# Reading the interface between a minibinder and a DUF3127 protein

The target was a DUF3127 domain-containing protein from Bacteroidales: MEITGKIIAALEPREGVSKRTGNNWKSQEFVIETTDGQFPRHCVFRVFGEDRLRQFNIQVGQELTVSFDIDAHEYQGRWFNDISAWRVQAAQTQAAAPMAAQAAAPQIDVPAPTAVPEEDPTDDLPF

The starting design was a helical minibinder of 65 residues: SSPREEAISEADFFAAEIVKRGLPGKAGQMGEALKKLSEEDQRTIIADNEVPAEVARAVMDAVRR

Folding the sequences together gives this model.
């Protein structure tokens, strides 16, 4: 699954040492903002591993396409998503002139704009 | 590193989220990482990280699923 957008936050990294192996582990969460619909949407995703974090080198302000896995697990009647990234790449198609001109100002949130532009995802689900 | 070492590190990460950050909802993710490991590794990682018994039950339920 893929999402394309702008990185707006890099959350506090988590680190530790495995007692079983003595290896360090590292994890960090990021927030990506997409505007491919009428409203901005946000996704928090996790990158696990010091090598991946260094290789991906995610910076606030970057426009990226993020490839991720999503799964969920239940605990005490509640379901918890886990969104983990395994690939990032520079966003290549951030054209500034989408038909989404109809996603105009909040006053236009009323149906006066004739068509809400919809973009077909190029992956499984954009969210 | 090896698939075993990666799974151990991931299980340790989720255990830290459970114990140090008070996020018991991560029990399922910890269980998924532990599925890839032997029963000895599963038991040792749960003990080493001091996973509370209530949450450890949910972790093991996810392992068996």
């Amino acid at each position: 699954m893929e999402i394309t957008g702008k990185i707006i936050a890099a959350l506090e990294p988590r680190e530790g040492v495995s007692k079983r192996t003595g290896n360090n582990w590292k994890s960090q969460e990021f927030v990506i903002e997409t505007t491919d619909g009428q409203f901005p949407r946000h996704c928090v995703f996790r990158v696990f591993g010091e090598d991946r974090l260094r290789q991906f080198n995610i910076q606030v302000g970057q426009e990226l396409t993020v490839s991720f896995d999503i799964d969920a697990h239940e605990y005490q009647g509640r379901w918890f998503n886990d969104i983990s990234a395994w690939r990032v790449q520079a966003a290549q198609t951030q054209a500034a002139a989408p038909m989404a001109a109809q996603a105009a100002a909040p006053q236009i949130d009323v149906p006066a704009p004739t068509a809400v532009p919809e973009e077909d995802p190029t992956d499984d689900l954009p969210f | 590193s090896s698939p075993r070492e990666e799974a151990i590190s991931e299980a340790d990460f989720f255990a830290a989220e459970i114990v140090k950050r008070g996020l018991p909802g991560k029990a399922g993710q910890m269980g998924e990482a532990l599925k890839k490991l032997s029963e000895e590794d599963q038991r040792t990682i749960i003990a080493d990280n001091e996973v509370p018994a209530e949450v450890a039950r949910a972790v093991m339920d996810a392992v068996r699923r």

The site lay mostly on the target's strands. Binder helix 1 ran across a face formed by target R14, S18, W25, S27, R46 and F48. Helix 2 met a second patch around target H73, Y75, F80 and D82, with helix 4 reaching Y75 and Q76 at its edge. Helix 3 and the beginning of helix 1 held the target loop made of K19, R20 and T21.

Each candidate was built from the best design so far, the incumbent, and compared with it. Every structure, and every gain, loss or tie described here, was a computational estimate rather than a measurement.

## Helix 1 and the strand face

The E17Y candidate was predicted to be a far weaker binder than the starting design. Binder E17, on helix 1, had only grazed target R14, and the tyrosine just brushed target E29 instead. Such faint contacts hardly explain so large a loss, although giving up a negative charge near an arginine may have contributed. E17 stayed.

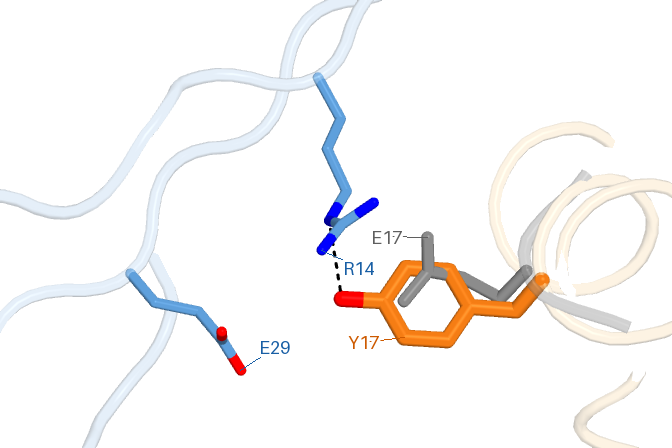
E17Y beside target R14 and E29, with the old side chain in gray, the new one in orange and target residues in blue. These views use one predicted model apiece and draw its polar contacts as dashes; the text counts only contacts that most of the models share.

The F13Y candidate gained predicted affinity. Binder F13, in the middle of helix 1, had rested against target W25, S27, R46 and F48. The tyrosine kept W25, S27 and F48 and reached R14 in place of R46, while binder D12 picked up a contact with target W25. A ring with a polar tip plausibly suited a surface where aromatic residues lie among arginines. This candidate became the incumbent.

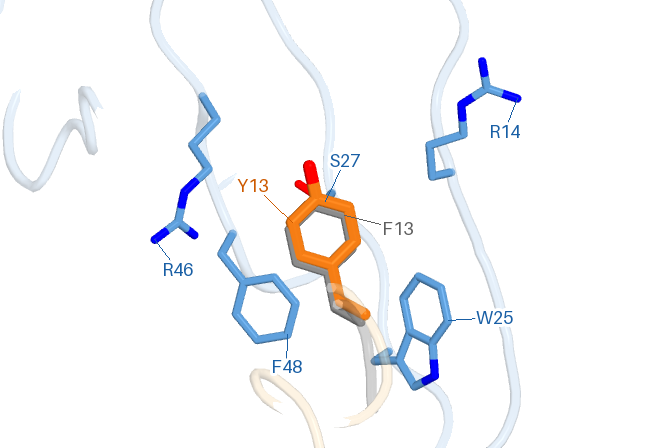
F13Y among target R14, W25, S27, R46 and F48.

## The basic loop and the neighboring strands

Under D41W, the computed affinity moved sharply downward. Binder D41, on helix 3, had formed a salt bridge with target R20, whereas tryptophan could only lie against that arginine. Several contacts shifted elsewhere too, but the simplest reading is that a large ring was a poor exchange for a complementary charge. D41 was kept.

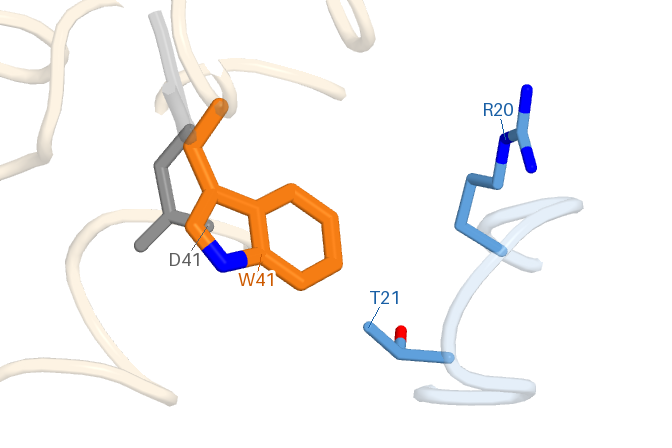
D41W beside target R20 and T21.

Carrying D48F, the binder was predicted to bind far worse than the incumbent. Binder D48, further along helix 3, had leaned on target K19 and made a backbone hydrogen bond to it. The candidate could not be placed reliably on the target, so its contacts were unknown. An acidic side chain probably suited this positively charged loop better than a hydrophobic ring, and the substitution was dropped.

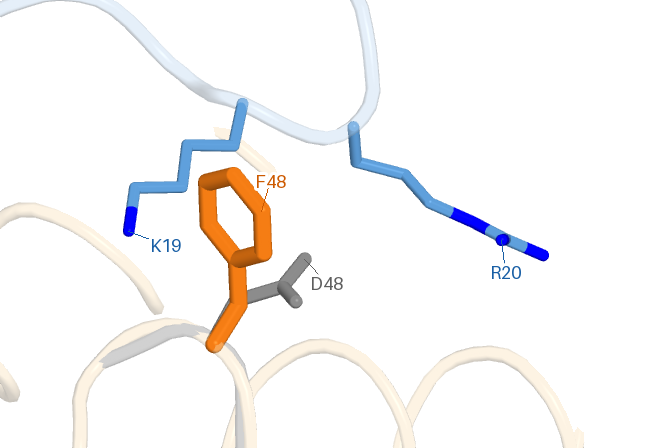
D48F near target K19 and R20, with the candidate laid onto the earlier design's pose.

As for Y13D, the binder ended up binding far worse in the prediction. Binder Y13 had lain against target R14, W25, S27 and F48, and with aspartate there no trustworthy pose emerged. Nearby arginines might seem to invite an acid, but so short a side chain presumably could not cover the surface that the ring had covered. Y13 remained.

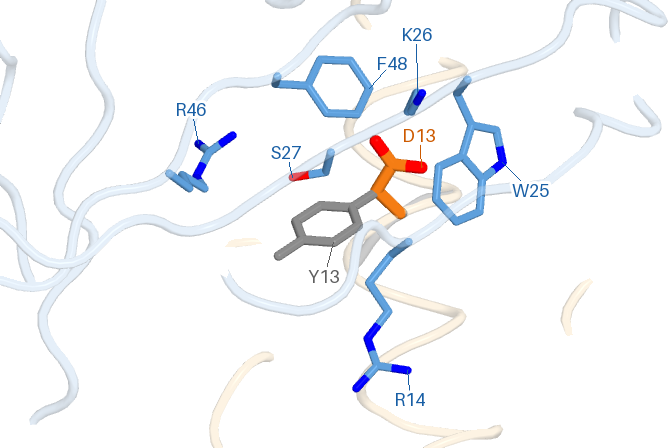
Y13D laid onto the earlier design's pose, with target R14, W25, K26, S27, R46 and F48.

The next substitution, I8R, impaired predicted binding. Binder I8, early in helix 1, had nestled against target R20 and T21, while the arginine only skimmed T21. The loss of that packing, together with a new positive charge beside a basic loop, offers a likely explanation. The incumbent kept I8.

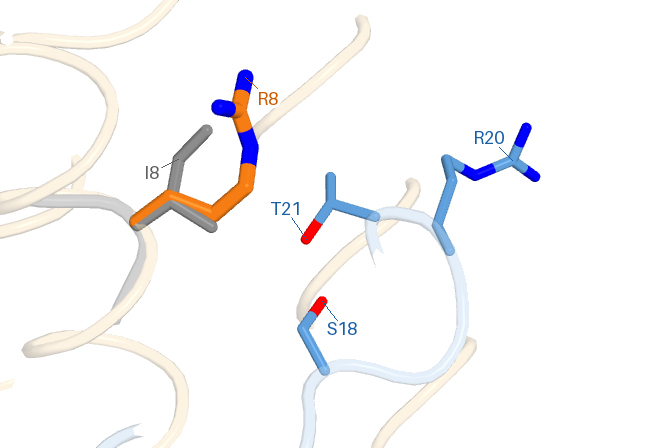
I8R beside target S18, R20 and T21.

## The H73 patch and the R14 edge

Against the incumbent, Q29F was predicted to give the stronger binder. Binder Q29, on helix 2, had hydrogen-bonded to the backbone of target F80 and touched D82. Phenylalanine gave up that bond but spread across target D71, A72, H73, F80, N81 and D82. Elsewhere, binder Y13 and F14 gained contacts with target R46 and D82, respectively, and binder E32 lost its hydrogen bond to target H73. Broad packing of a flat ring over the strands apparently outweighed the lost polar interactions. Q29F joined F13Y in the incumbent.

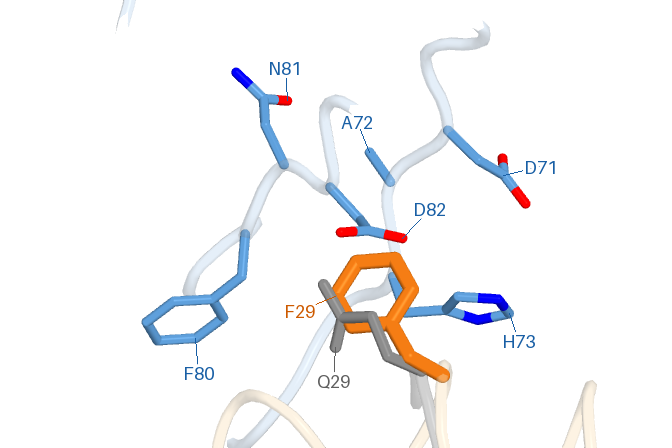
Q29F against target D71, A72, H73, F80, N81 and D82.

The R21E candidate kept about the same predicted affinity. Binder R21, at the end of helix 1, had pressed against target R14 despite their shared positive charge. Glutamate preserved the contact and made it a salt bridge, while binder F14 lost touch with target D82. The better charge pairing brought no evident benefit, perhaps because water competes well for charged groups at the edge of an interface. The substitution was not carried forward.

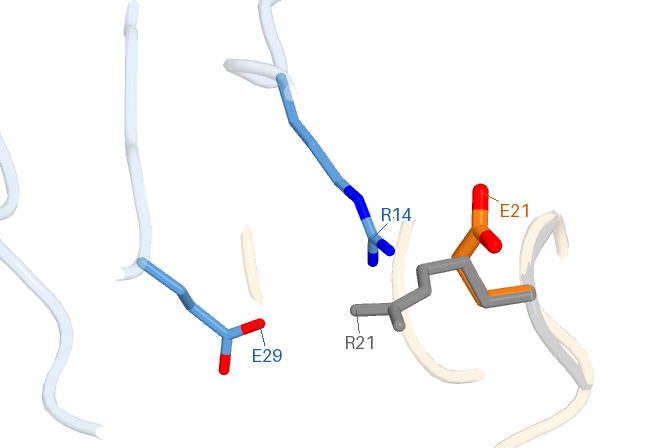
R21E near target R14 and E29.

With E17R, the modelled affinity fell steeply. Binder E17 had sat just within reach of target R14. In the candidate the whole pose shifted, the arginine made only glancing contact with target H73, T122 and D123, and binder F14 parted from target D82. Repulsion from R14 may have helped to displace the binder. The incumbent was unchanged.

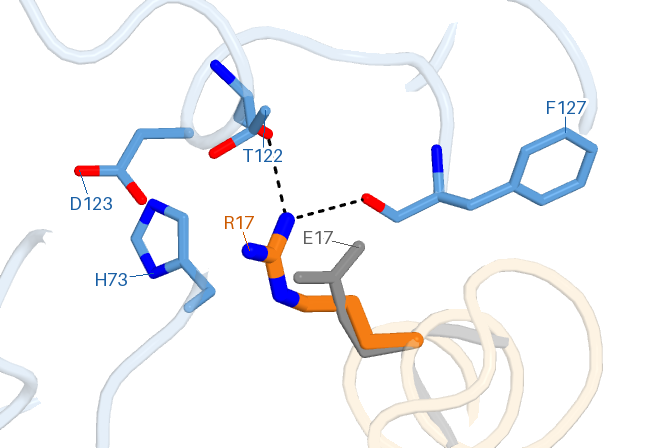
E17R with target H73, T122, D123 and F127, the old binder laid onto the new pose.

Carrying R21Y, E32D and T44S together, the binder was predicted to bind better than the incumbent. Binder Y21 lay against target R14 without the former clash of charges. On helix 2, the shorter D32 kept its contact with target H73 and added a hydrogen bond to it, although it sat near the similarly charged target D71. On helix 3, S44 stayed against target R20 and also gained a hydrogen bond.

In addition, binder E17 settled onto target R14, and the backbone of binder G28 bonded to target H73. Any of these changes could have helped, and no single substitution can be given the credit. All three passed into the new incumbent.

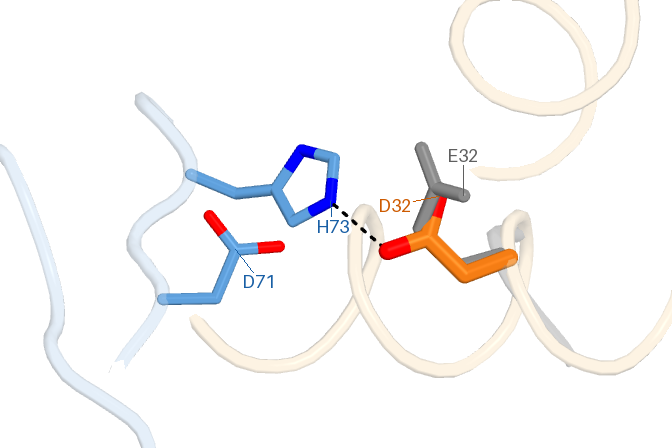
E32D beside target D71 and H73.

With G25S, the binder ended up with about the same predicted binding as before. Binder G25, on helix 2, had scarcely reached target Y75 and F80, and serine made fuller contact with both. There seemed to be room for a small side chain, but little reward for supplying one. G25 was retained.

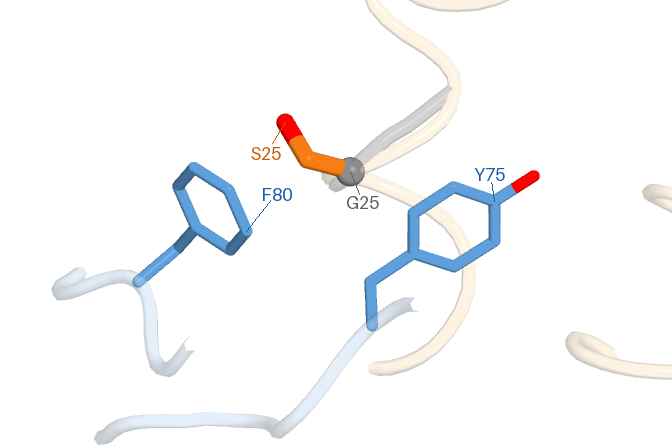
G25S near target Y75 and F80, with the old binder laid onto the new pose.

The combination of F29Q, D32K and S44T weakened computed binding. Back as glutamine, binder residue 29 recovered its hydrogen bond to the backbone of target F80, but its packing shrank to H73 and D82. Binder K32 formed a salt bridge with target D71 while losing the hydrogen bond to H73, and binder T44 lacked serine's bond to target R20. Binder G28 also lost its bond to target H73, while binder R65 paired with target E74.

The new salt bridges evidently did not repay what was lost. Removal of the ring is a reasonable suspect, given the earlier Q29F result, but this candidate could not separate the effects. The incumbent stood.

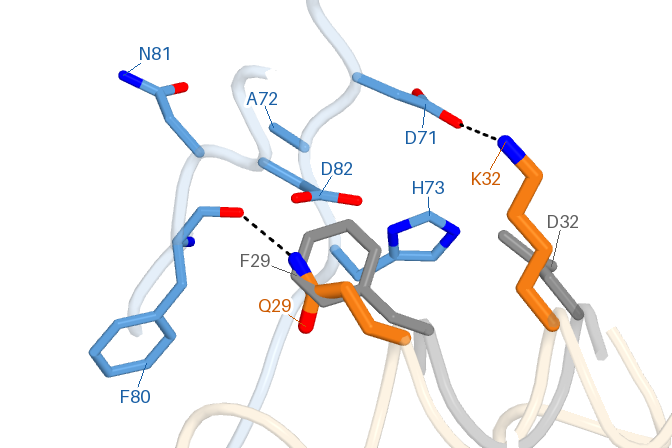
F29Q and D32K with target D71, A72, H73, F80, N81 and D82.

## The W25 face and the rim of the site

Relative to the incumbent, Y13Q was expected to be the weaker binder. At this stage binder Y13 rested on target W25, S27, R46 and F48. Glutamine still touched W25, S27 and F48 and hydrogen-bonded to R46, but binder S9 lost contact with target F48, and binder S44 lost its bond to target R20. A flexible amide probably filled this space less well than a rigid ring, even with similar neighbors. Y13 was kept.

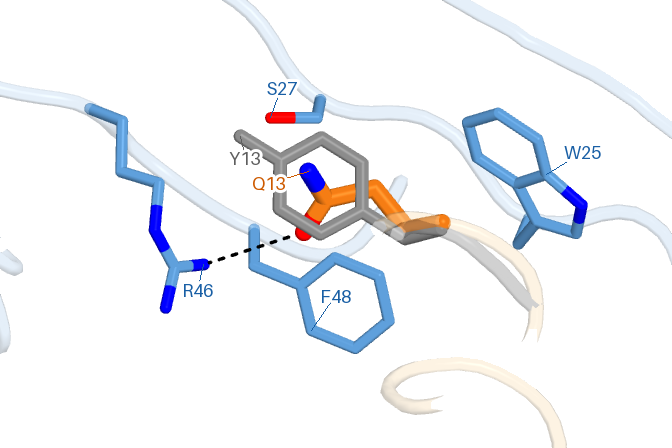
Y13Q among target W25, S27, R46 and F48.

The E40V candidate roughly held its predicted affinity. Binder E40, on helix 3, had been only marginally in touch with target R20, and valine made no consistent contact with the target. Unlike its neighbor D41, this acid seemed to contribute little. The substitution was not adopted.

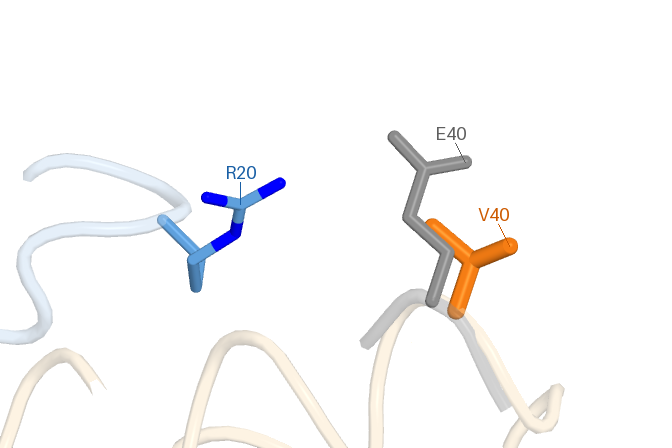
E40V near target R20.

Under Y13H, F14E and G28N, the computed affinity dropped a long way. Binder H13 kept the tyrosine's packing partners and added a hydrogen bond to target S27. Binder F14 had lightly touched target R46 and D82, and glutamate there put a negative charge close to D82. Binder N28 exchanged glycine's backbone bond to target H73 for packing on H73 and a bond to the backbone of target E74.

Nearby, binder F29 lost contact with target D71 and N81, and binder D32 no longer lay against target H73. A smaller ring, charge repulsion and a disturbed helix 2 were all possible causes, and none was tested alone. All three substitutions were discarded.

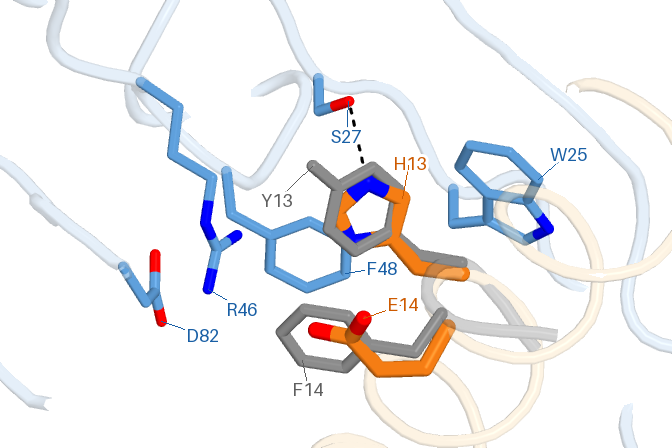
Y13H and F14E with target W25, S27, R46, F48 and D82.

Carrying E40W, the binder was predicted to bind much like the incumbent. Tryptophan at binder position 40 only brushed target R20, as glutamate had. Together with the valine result, this suggested a position too peripheral for size or charge to matter much. E40 stayed.

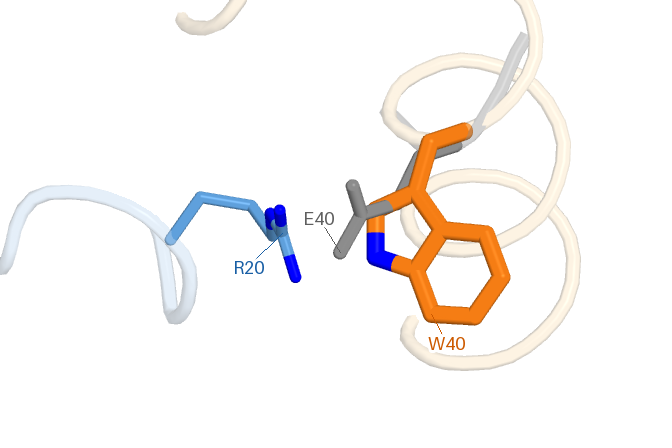
E40W near target R20.

As for E17M, the binder ended up binding about as well as before in the model. In this incumbent, binder E17 both lay against target R14 and formed a salt bridge with it. Methionine kept the packing without the charge, and binder F14 regained contact with target D82. Charge loss alone was therefore an unlikely explanation for the tyrosine result, although that candidate had come from an earlier incumbent. A flexible side chain without positive charge may have been enough here. The incumbent kept E17.

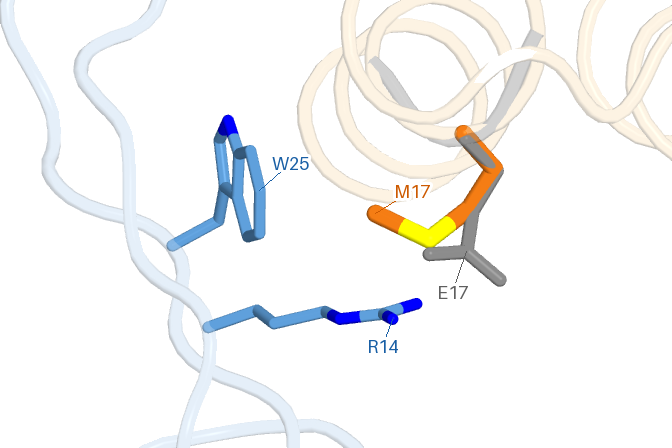
E17M beside target R14 and W25.

## The interface as a whole

The best design carried F13Y, R21Y, Q29F, E32D and T44S. It was predicted to bind far better than the start, and its interface was modelled with confidence.

Its sequence was: SSPREEAISEADYFAAEIVKYGLPGKAGFMGDALKKLSEEDQRSIIADNEVPAEVARAVMDAVRR

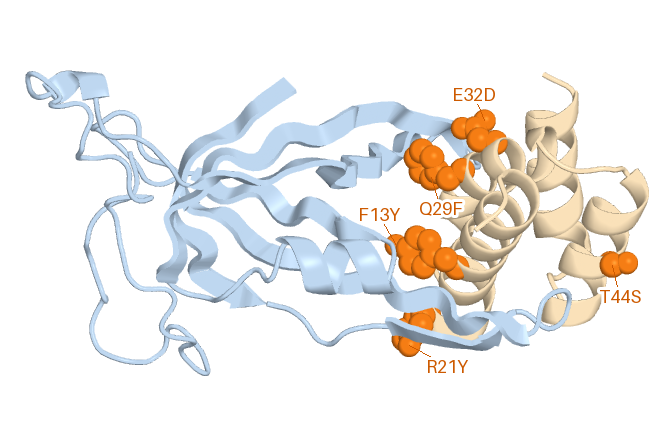
The final complex, with the target in pale blue, the binder in pale orange and the side chains that differ from the start as orange spheres.

The predictions favored an aromatic anchor on each of the target's strand patches. At binder position 13, facing target W25, S27, R46 and F48, tyrosine did better than phenylalanine or glutamine, and far better than aspartate. At binder position 29, phenylalanine lying across target D71 to H73 and F80 to D82 was preferred to a hydrogen-bonding glutamine. Around the target's K19 to T21 loop, the favored binder residues were the acids D41 and D48 and the hydrophobic I8.

Binder Y21, D32 and S44 were favored as a set, meeting target R14, H73 and R20, respectively. Binder position 17 accepted glutamate or methionine, position 25 accepted glycine or serine, and position 40 was indifferent to the substitutions tried.

The predictions argued against removing either anchoring ring, replacing binder D41 or D48 with a bulky aromatic, placing arginine at binder position 8 or 17, or placing tyrosine at 17. An extra salt bridge or hydrogen bond did not by itself ensure better predicted binding. The favored designs kept their rings spread over the strands and their acids beside the basic loop.